# Sequence changes in a nanobody against an ACT domain-containing protein

The binder covers a continuous patch of the target made of one face of a helix, the loop after it and the strand that follows. The target is an ACT domain-containing protein from Candidatus Avacidaminococcus intestinavium, and the binder is a nanobody. All structures and outcomes here are computer predictions, with binding judged from a model's own score for the interface; nothing was measured.

Target sequence: MSDVLVVQASNEETLLPRLLRVLAQQGLKVKDLRMTISKDEQELELNIVLSTLCAEQAVRLLAKQVAVKNVVRTNRYWQDAI

Starting nanobody sequence: QVQLVESGGGSVQPGESLRLSCQASGRTFSALDMAWYRQAPGKQRELVARITDGGVKVYGDSAWGRFTISRDNTRNTVYLQMTSLNVEDTAVYYCNGARIGADGPILGGEYWGRGTQVTVSS

In silico complex, binder last:
């Protein structure tokens, strides 16, 4: 099983590096990542496919990062096969 | 010491809505991350939704698109608005509160309610 994280946040330059650092510190490998920025460039959405399950503690840490507004953890696979 | 009391559970039919409330006692409610978990018979307890002390919302797979968590710090209350309920939502729903530090939950800072039953059946 693997988890998918959908993160909605304000667009801030340090956000993606900080989120990736949290995932790495939690031992979570990223299998796929997509970032979409809104037309007015104020908001971003990250879709992060992990190779393993994401523990609740990791989700809690992501939700505490500056600029993050929402986190969705799901086990549904959004991505088509690449 | 924080005590959490859930209310608003009950029996409903598929497609209906239900609003759960959790009243917290104590002066530190605004500093807690609040959450709803659920446990169906024979299943492990799972996160439904969480709202941080700063208002950031986390949703589990089962809640996304149908349930909304919110909080009212003046009433020391957290809510779970559930819509489009189905039979798989039948479970005991638990209120959870936790004080979270920079390195995760602070020791001795997690609290659980006794739960409220939600039953969805035709």

Residues are numbered sequentially along each chain. The target's helix contributes E56, R60 and K64, a charged row beside the small A63. Its strand, K69 to T74, offers backbone for pairing, with V71 and V72 adding greasy surface.

In the starting model, the nanobody's second binding loop (CDR2) and adjoining framework lay along that strand. K57, Y59 and D61 made backbone hydrogen bonds to it, while V56, V58 and W64 packed against nonpolar target side chains. D33 in CDR1 and D53 in CDR2 formed salt bridges with target K64. R50 lay against R60 despite their like charges, Y37 hydrogen-bonded to E56, and I100 in CDR3 covered R60 and K64.

## 1. I to V at position 100

The complex between the target and the I100V variant was predicted to bind far more tightly than the starting design. Position 100 is in CDR3, over the helix. Both side chains packed against target R60 and K64, but with valine, binder I106 also packed on R60. Contacts from T52 to K64 and from V58 to V71 were lost. The slightly smaller side chain may have let the loop settle better. V100 was carried forward.

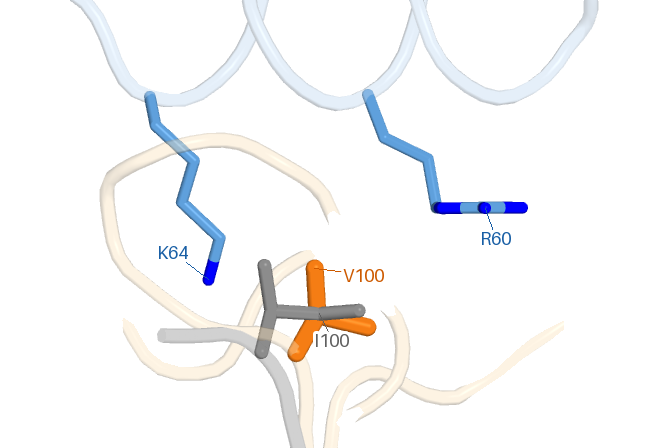
Close-up of I100V, with the old side chain in gray, the new one in orange and target residues R60 and K64 in blue. In every panel, a dashed line is a polar contact in that particular model; the description keeps to bonds found in a majority of the models.

## 2. K to R at position 57 and I to R at position 106

Relative to the best design so far, K57R with I106R was predicted to disfavor complex formation strongly. R57, in CDR2, kept the backbone hydrogen bonds to target K69 and V71. In CDR3, I106 had packed on target R60, whereas R106 held no steady contact. A likely factor is the exchange of a greasy side chain for a positive one near a positive target residue, but the mutations were not separated. Neither was kept.

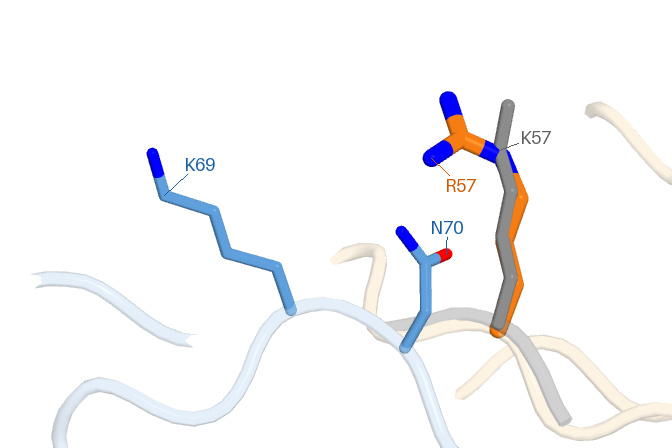
Close-up of K57R, with target residues K69 and N70.

## 3. D to Y at position 33 and D to Q at position 53

Per the model, binding after D33Y and D53Q moved sharply downward from the best design so far. Both aspartates had formed salt bridges with target K64, one from CDR1 and one from CDR2. The variant's complex could not be placed reliably, so its new contacts cannot be read. Both replacements are uncharged, and losing two partners for one lysine plausibly hurt, though the shares of the two are unknown. Both aspartates stayed.

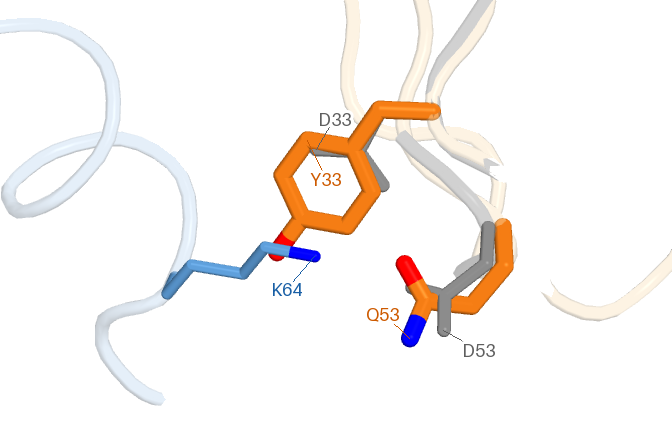
Close-up of D33Y and D53Q, with the variant laid onto the earlier design's pose and target residue K64 drawn.

## 4. A to S at position 102

The A102S variant was scored against the best design so far, and its predicted binding was judged about equivalent. This CDR3 residue sits at the rim of the helix contact, only grazing target L61 and K64, and serine did the same. T52 regained its packing on K64, without a visible benefit in the prediction. Serine is small, like alanine, which probably explains why it was tolerated. The best design kept A102.

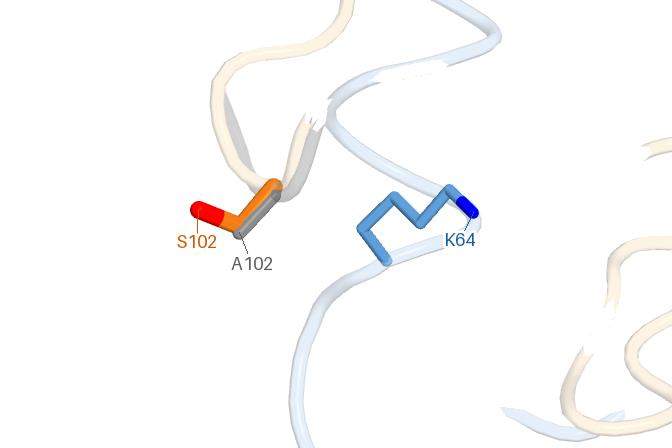
Close-up of A102S, with target residue K64.

## 5. D to Y at position 103

The complex between the target and the D103Y variant was predicted to bind less tightly than the best design so far. D103, in CDR3, made only marginal contact with target L61, and the tyrosine gained nothing firmer. The contacts do not explain the drop; the change from a small acid to a bulky aromatic ring may have disturbed the loop. D103 was retained.

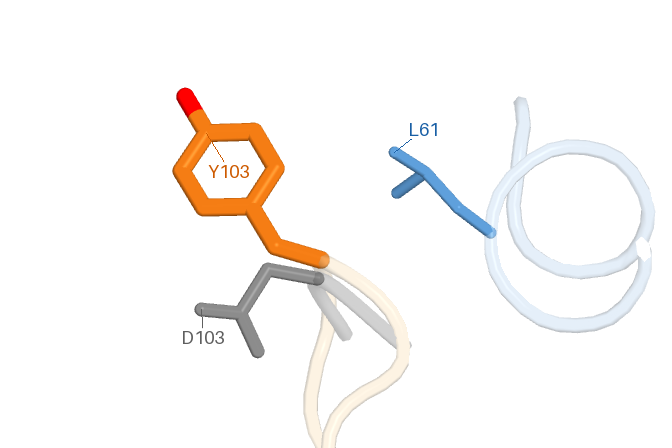
Close-up of D103Y, with target residue L61.

## 6. D to E at position 33

Relative to the best design so far, D33E was predicted to disfavor complex formation. The negative charge survived, but its partner changed: D33 had bridged to target K64, while the longer E33 bridged to R60 and packed on it. Meanwhile R50 and I106 lost their packing on R60, and V100 lost its packing on K64. The extra length probably put the charge in the wrong place, at the expense of its neighbors. D33 remained.

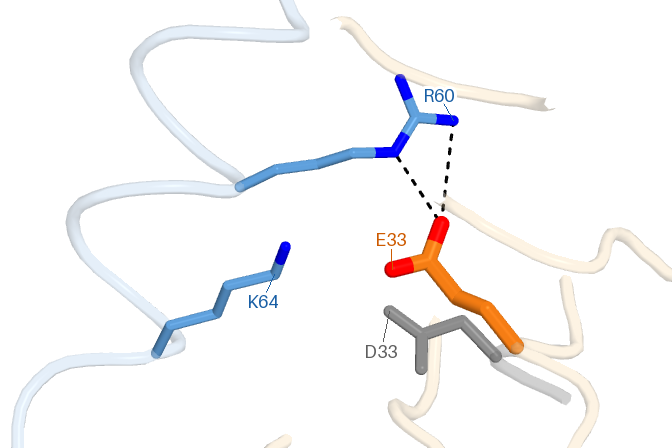
Close-up of D33E, with target residues R60 and K64.

## 7. R to Y at position 50

Per the model, binding after R50Y moved far downward from the best design so far. In that design R50, at the start of CDR2, formed a salt bridge with target E56 while also packing on R60. With tyrosine, no dependable complex emerged, so its contacts are unknown. Tyrosine carries no positive charge to pair with E56, which is the likeliest reason for the loss. R50 was kept.

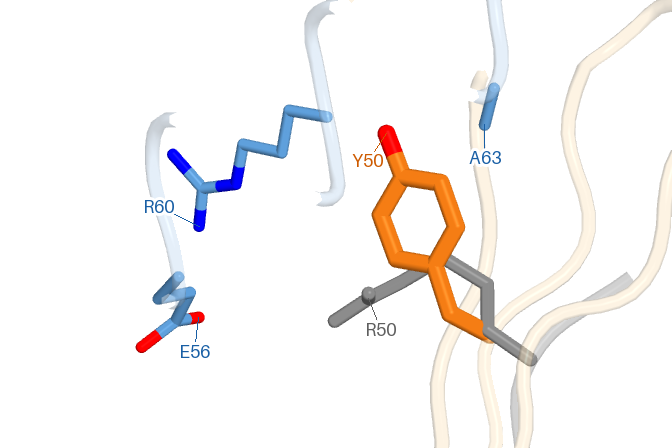
Close-up of R50Y, with target residues E56, R60 and A63.

## 8. A to Q at position 102

The A102Q variant was scored against the best design so far, and its predicted binding was judged much worse. Alanine had skimmed target L61 and K64. Glutamine left the model without a trustworthy arrangement of the two proteins. Serine had been tolerated at this position and is also polar, so size, not polarity, seems the likelier problem. A102 stayed in place.

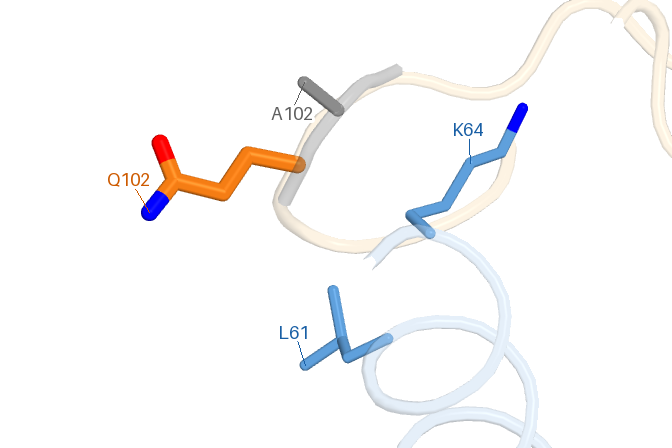
Close-up of A102Q, with target residues L61 and K64.

## 9. R to P at position 50 and K to F at position 57

The complex between the target and the variant carrying R50P and K57F was predicted to bind far less tightly than the best design so far. R50 had paired with target E56, and K57 had made backbone hydrogen bonds to K69 and V71. The new complex was not modelled with confidence. Proline cannot replace arginine's charge, which fits the earlier result at position 50, but the contribution of phenylalanine cannot be separated. Neither mutation was adopted.

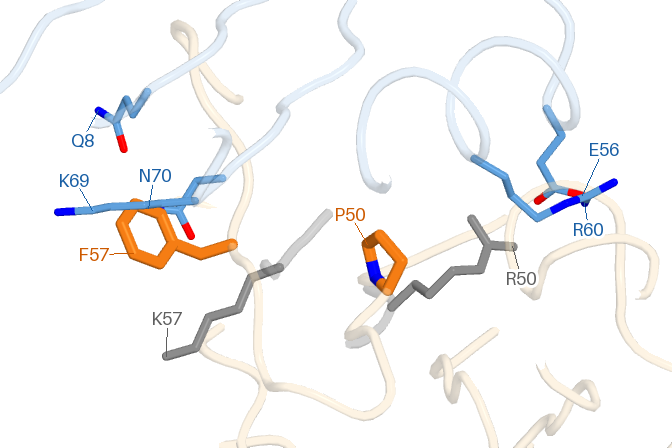
Close-up of R50P and K57F, with the variant laid onto the earlier design's pose and target residues Q8, E56, R60, K69 and N70 drawn.

## 10. K to T at position 57 and A to S at position 102

Relative to the best design so far, K57T with A102S was predicted to favor complex formation. T57 kept the backbone pairing with target K69 and V71 and added a hydrogen bond to N70. S102 only brushed L61 and K64, as alanine had. Because A102S alone had made little difference, the gain probably came mainly from threonine, whose short polar side chain suits the neighborhood of N70. Both mutations were carried forward.

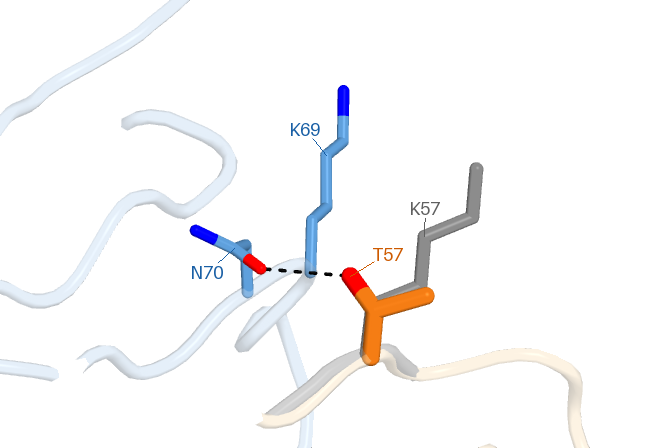
Close-up of K57T, with target residues K69 and N70.

## 11. S to A at position 102

Per the model, binding after S102A moved neither clearly up nor down from the best design so far. Returning to alanine in CDR3 left the same faint contact with target L61 and K64. This supports the view that serine added little in the preceding double variant. The two small residues appear interchangeable here, and the best design retained S102.

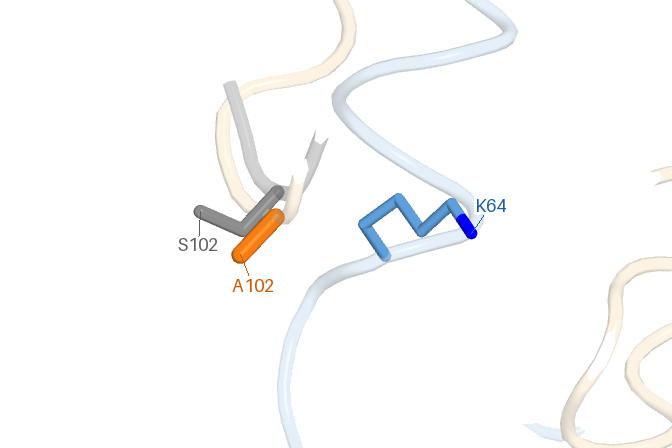
Close-up of S102A, with target residue K64.

## 12. A to V at position 31

The A31V variant was scored against the best design so far, and its predicted binding was judged about equivalent. Position 31 lies in CDR1, away from the target, and neither residue made a steady contact. Elsewhere, R50 no longer packed on target E56, nor W64 on V6, yet the prediction hardly moved. A residue this far from the interface would be expected to matter little. A31 was kept.

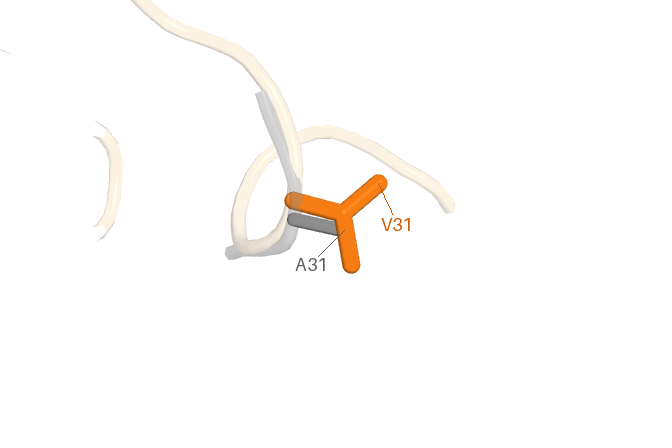
Close-up of A31V, with no target residue close enough to be drawn.

## 13. T to V at position 57

The complex between the target and the T57V variant was predicted to bind far less tightly than the best design so far. Valine kept the backbone hydrogen bonds to target K69 and V71 but lost the one to N70; R50 also stopped packing on E56. Valine is close to threonine in size but nonpolar, so the missing polar group is the probable cause. T57 stayed.

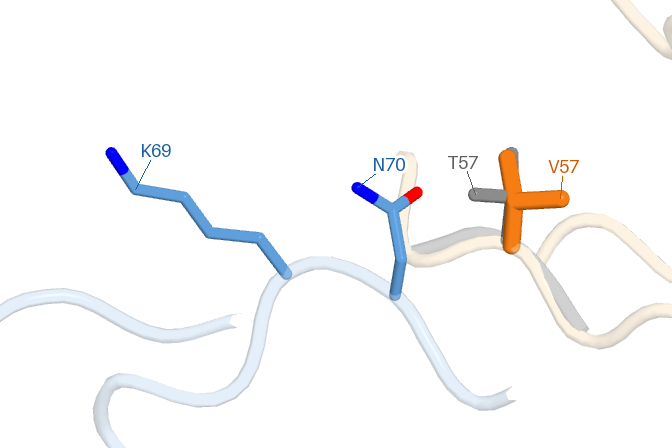
Close-up of T57V, with target residues K69 and N70.

## 14. D to P at position 33

Relative to the best design so far, D33P was predicted to disfavor complex formation strongly. D33 had been bridging to target K64 from CDR1. Proline has no charge with which to do so, and the model found no reliable placement for the variant. The lost charge is a reasonable explanation, although proline's rigidity could also have altered the loop. D33 was again retained.

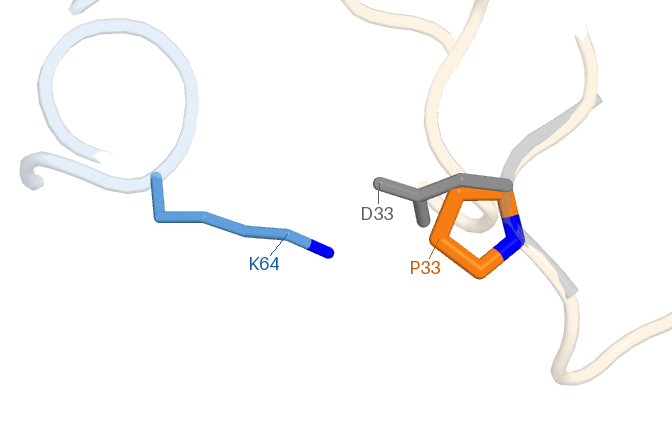
Close-up of D33P, with the variant laid onto the earlier design's pose and target residue K64 drawn.

## 15. T to I at position 57

Per the model, binding after T57I moved far downward from the best design so far. As with valine, the backbone pairing to target K69 and V71 survived while the hydrogen bond to N70 disappeared. Isoleucine is nonpolar too, which again points to a need for a polar side chain here. The best design still carried T57.

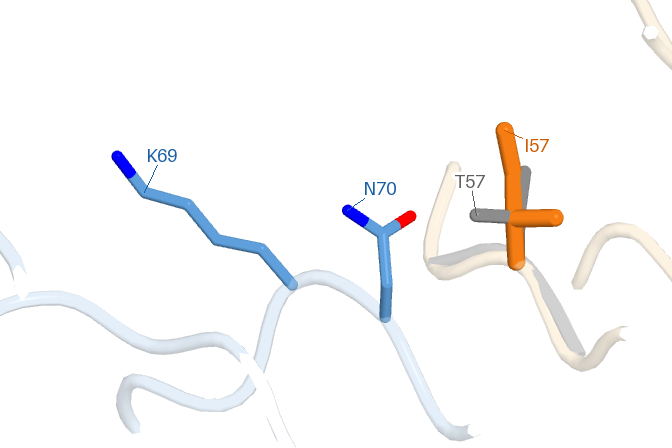
Close-up of T57I, with target residues K69 and N70.

## 16. P to R at position 105

The P105R variant was scored against the best design so far, and its predicted binding was judged better. In CDR3, both P105 and R105 only skirted target Q57. The change appeared next door: the backbones of D103 and G104 gained hydrogen bonds to Q57 and R60, respectively, while R50 lost its packing on E56. Removing rigid proline may have let the loop adopt this arrangement. R105 was carried forward.

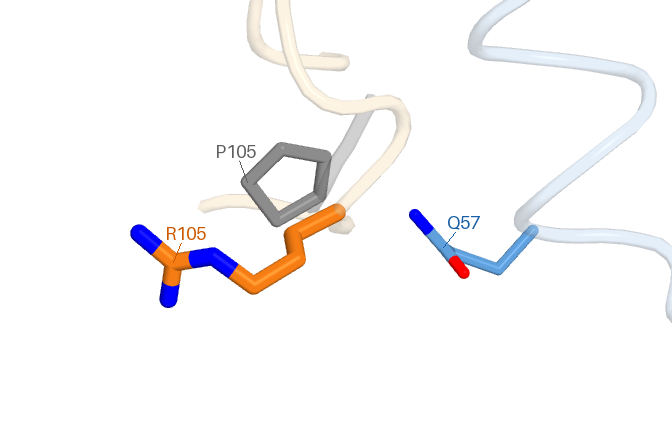
Close-up of P105R, with target residue Q57.

## The final design

The P105R variant was the best overall. It combines V100, T57, S102 and R105, and its predicted binding is far better than that of the starting design.

Final nanobody sequence: QVQLVESGGGSVQPGESLRLSCQASGRTFSALDMAWYRQAPGKQRELVARITDGGVTVYGDSAWGRFTISRDNTRNTVYLQMTSLNVEDTAVYYCNGARVGSDGRILGGEYWGRGTQVTVSS

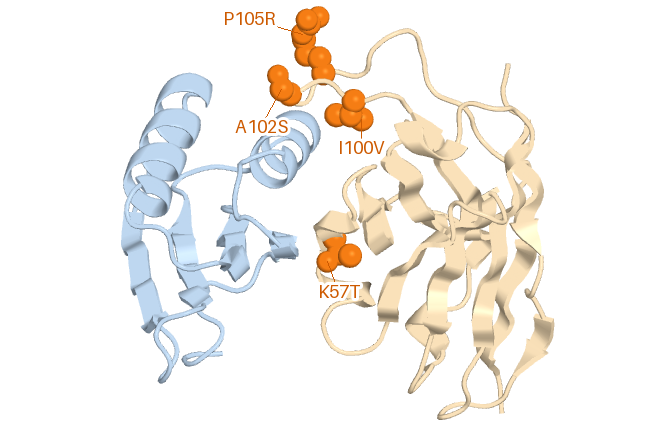
The whole final complex, with the target in pale blue, the binder in pale orange and the side chains that differ from the start as orange spheres.

## What this target wants from a binder

The predictions favor a binder that pairs its backbone with the target's K69 to T74 strand while matching charges along the helix. At position 33, they favor aspartate for K64: glutamate shifted to R60 and scored worse, and uncharged replacements fared worse still, though one was tested only alongside D53Q. D53 also bridges to K64, but its own importance was never isolated. Position 50 favors arginine, which can pair with E56.

At position 57, backbone pairing alone is not enough. A short polar threonine, able to reach N70, is favored over lysine, while nonpolar valine and isoleucine are predicted to be poor choices. Over the helix, valine is preferred to isoleucine at position 100. I106 gives nonpolar cover to R60, and arginine there is suspect, though tested only in a pair.

Position 102 should stay small: alanine and serine serve equally, while glutamine does not. At 103, aspartate is preferred to tyrosine, and at 105, arginine to proline, perhaps because of how the loop's backbone meets the helix. V56, V58 and W64 supply nonpolar packing, and Y59 and D61 extend the strand pairing; none of these was varied, so their roles rest on modelled contacts alone.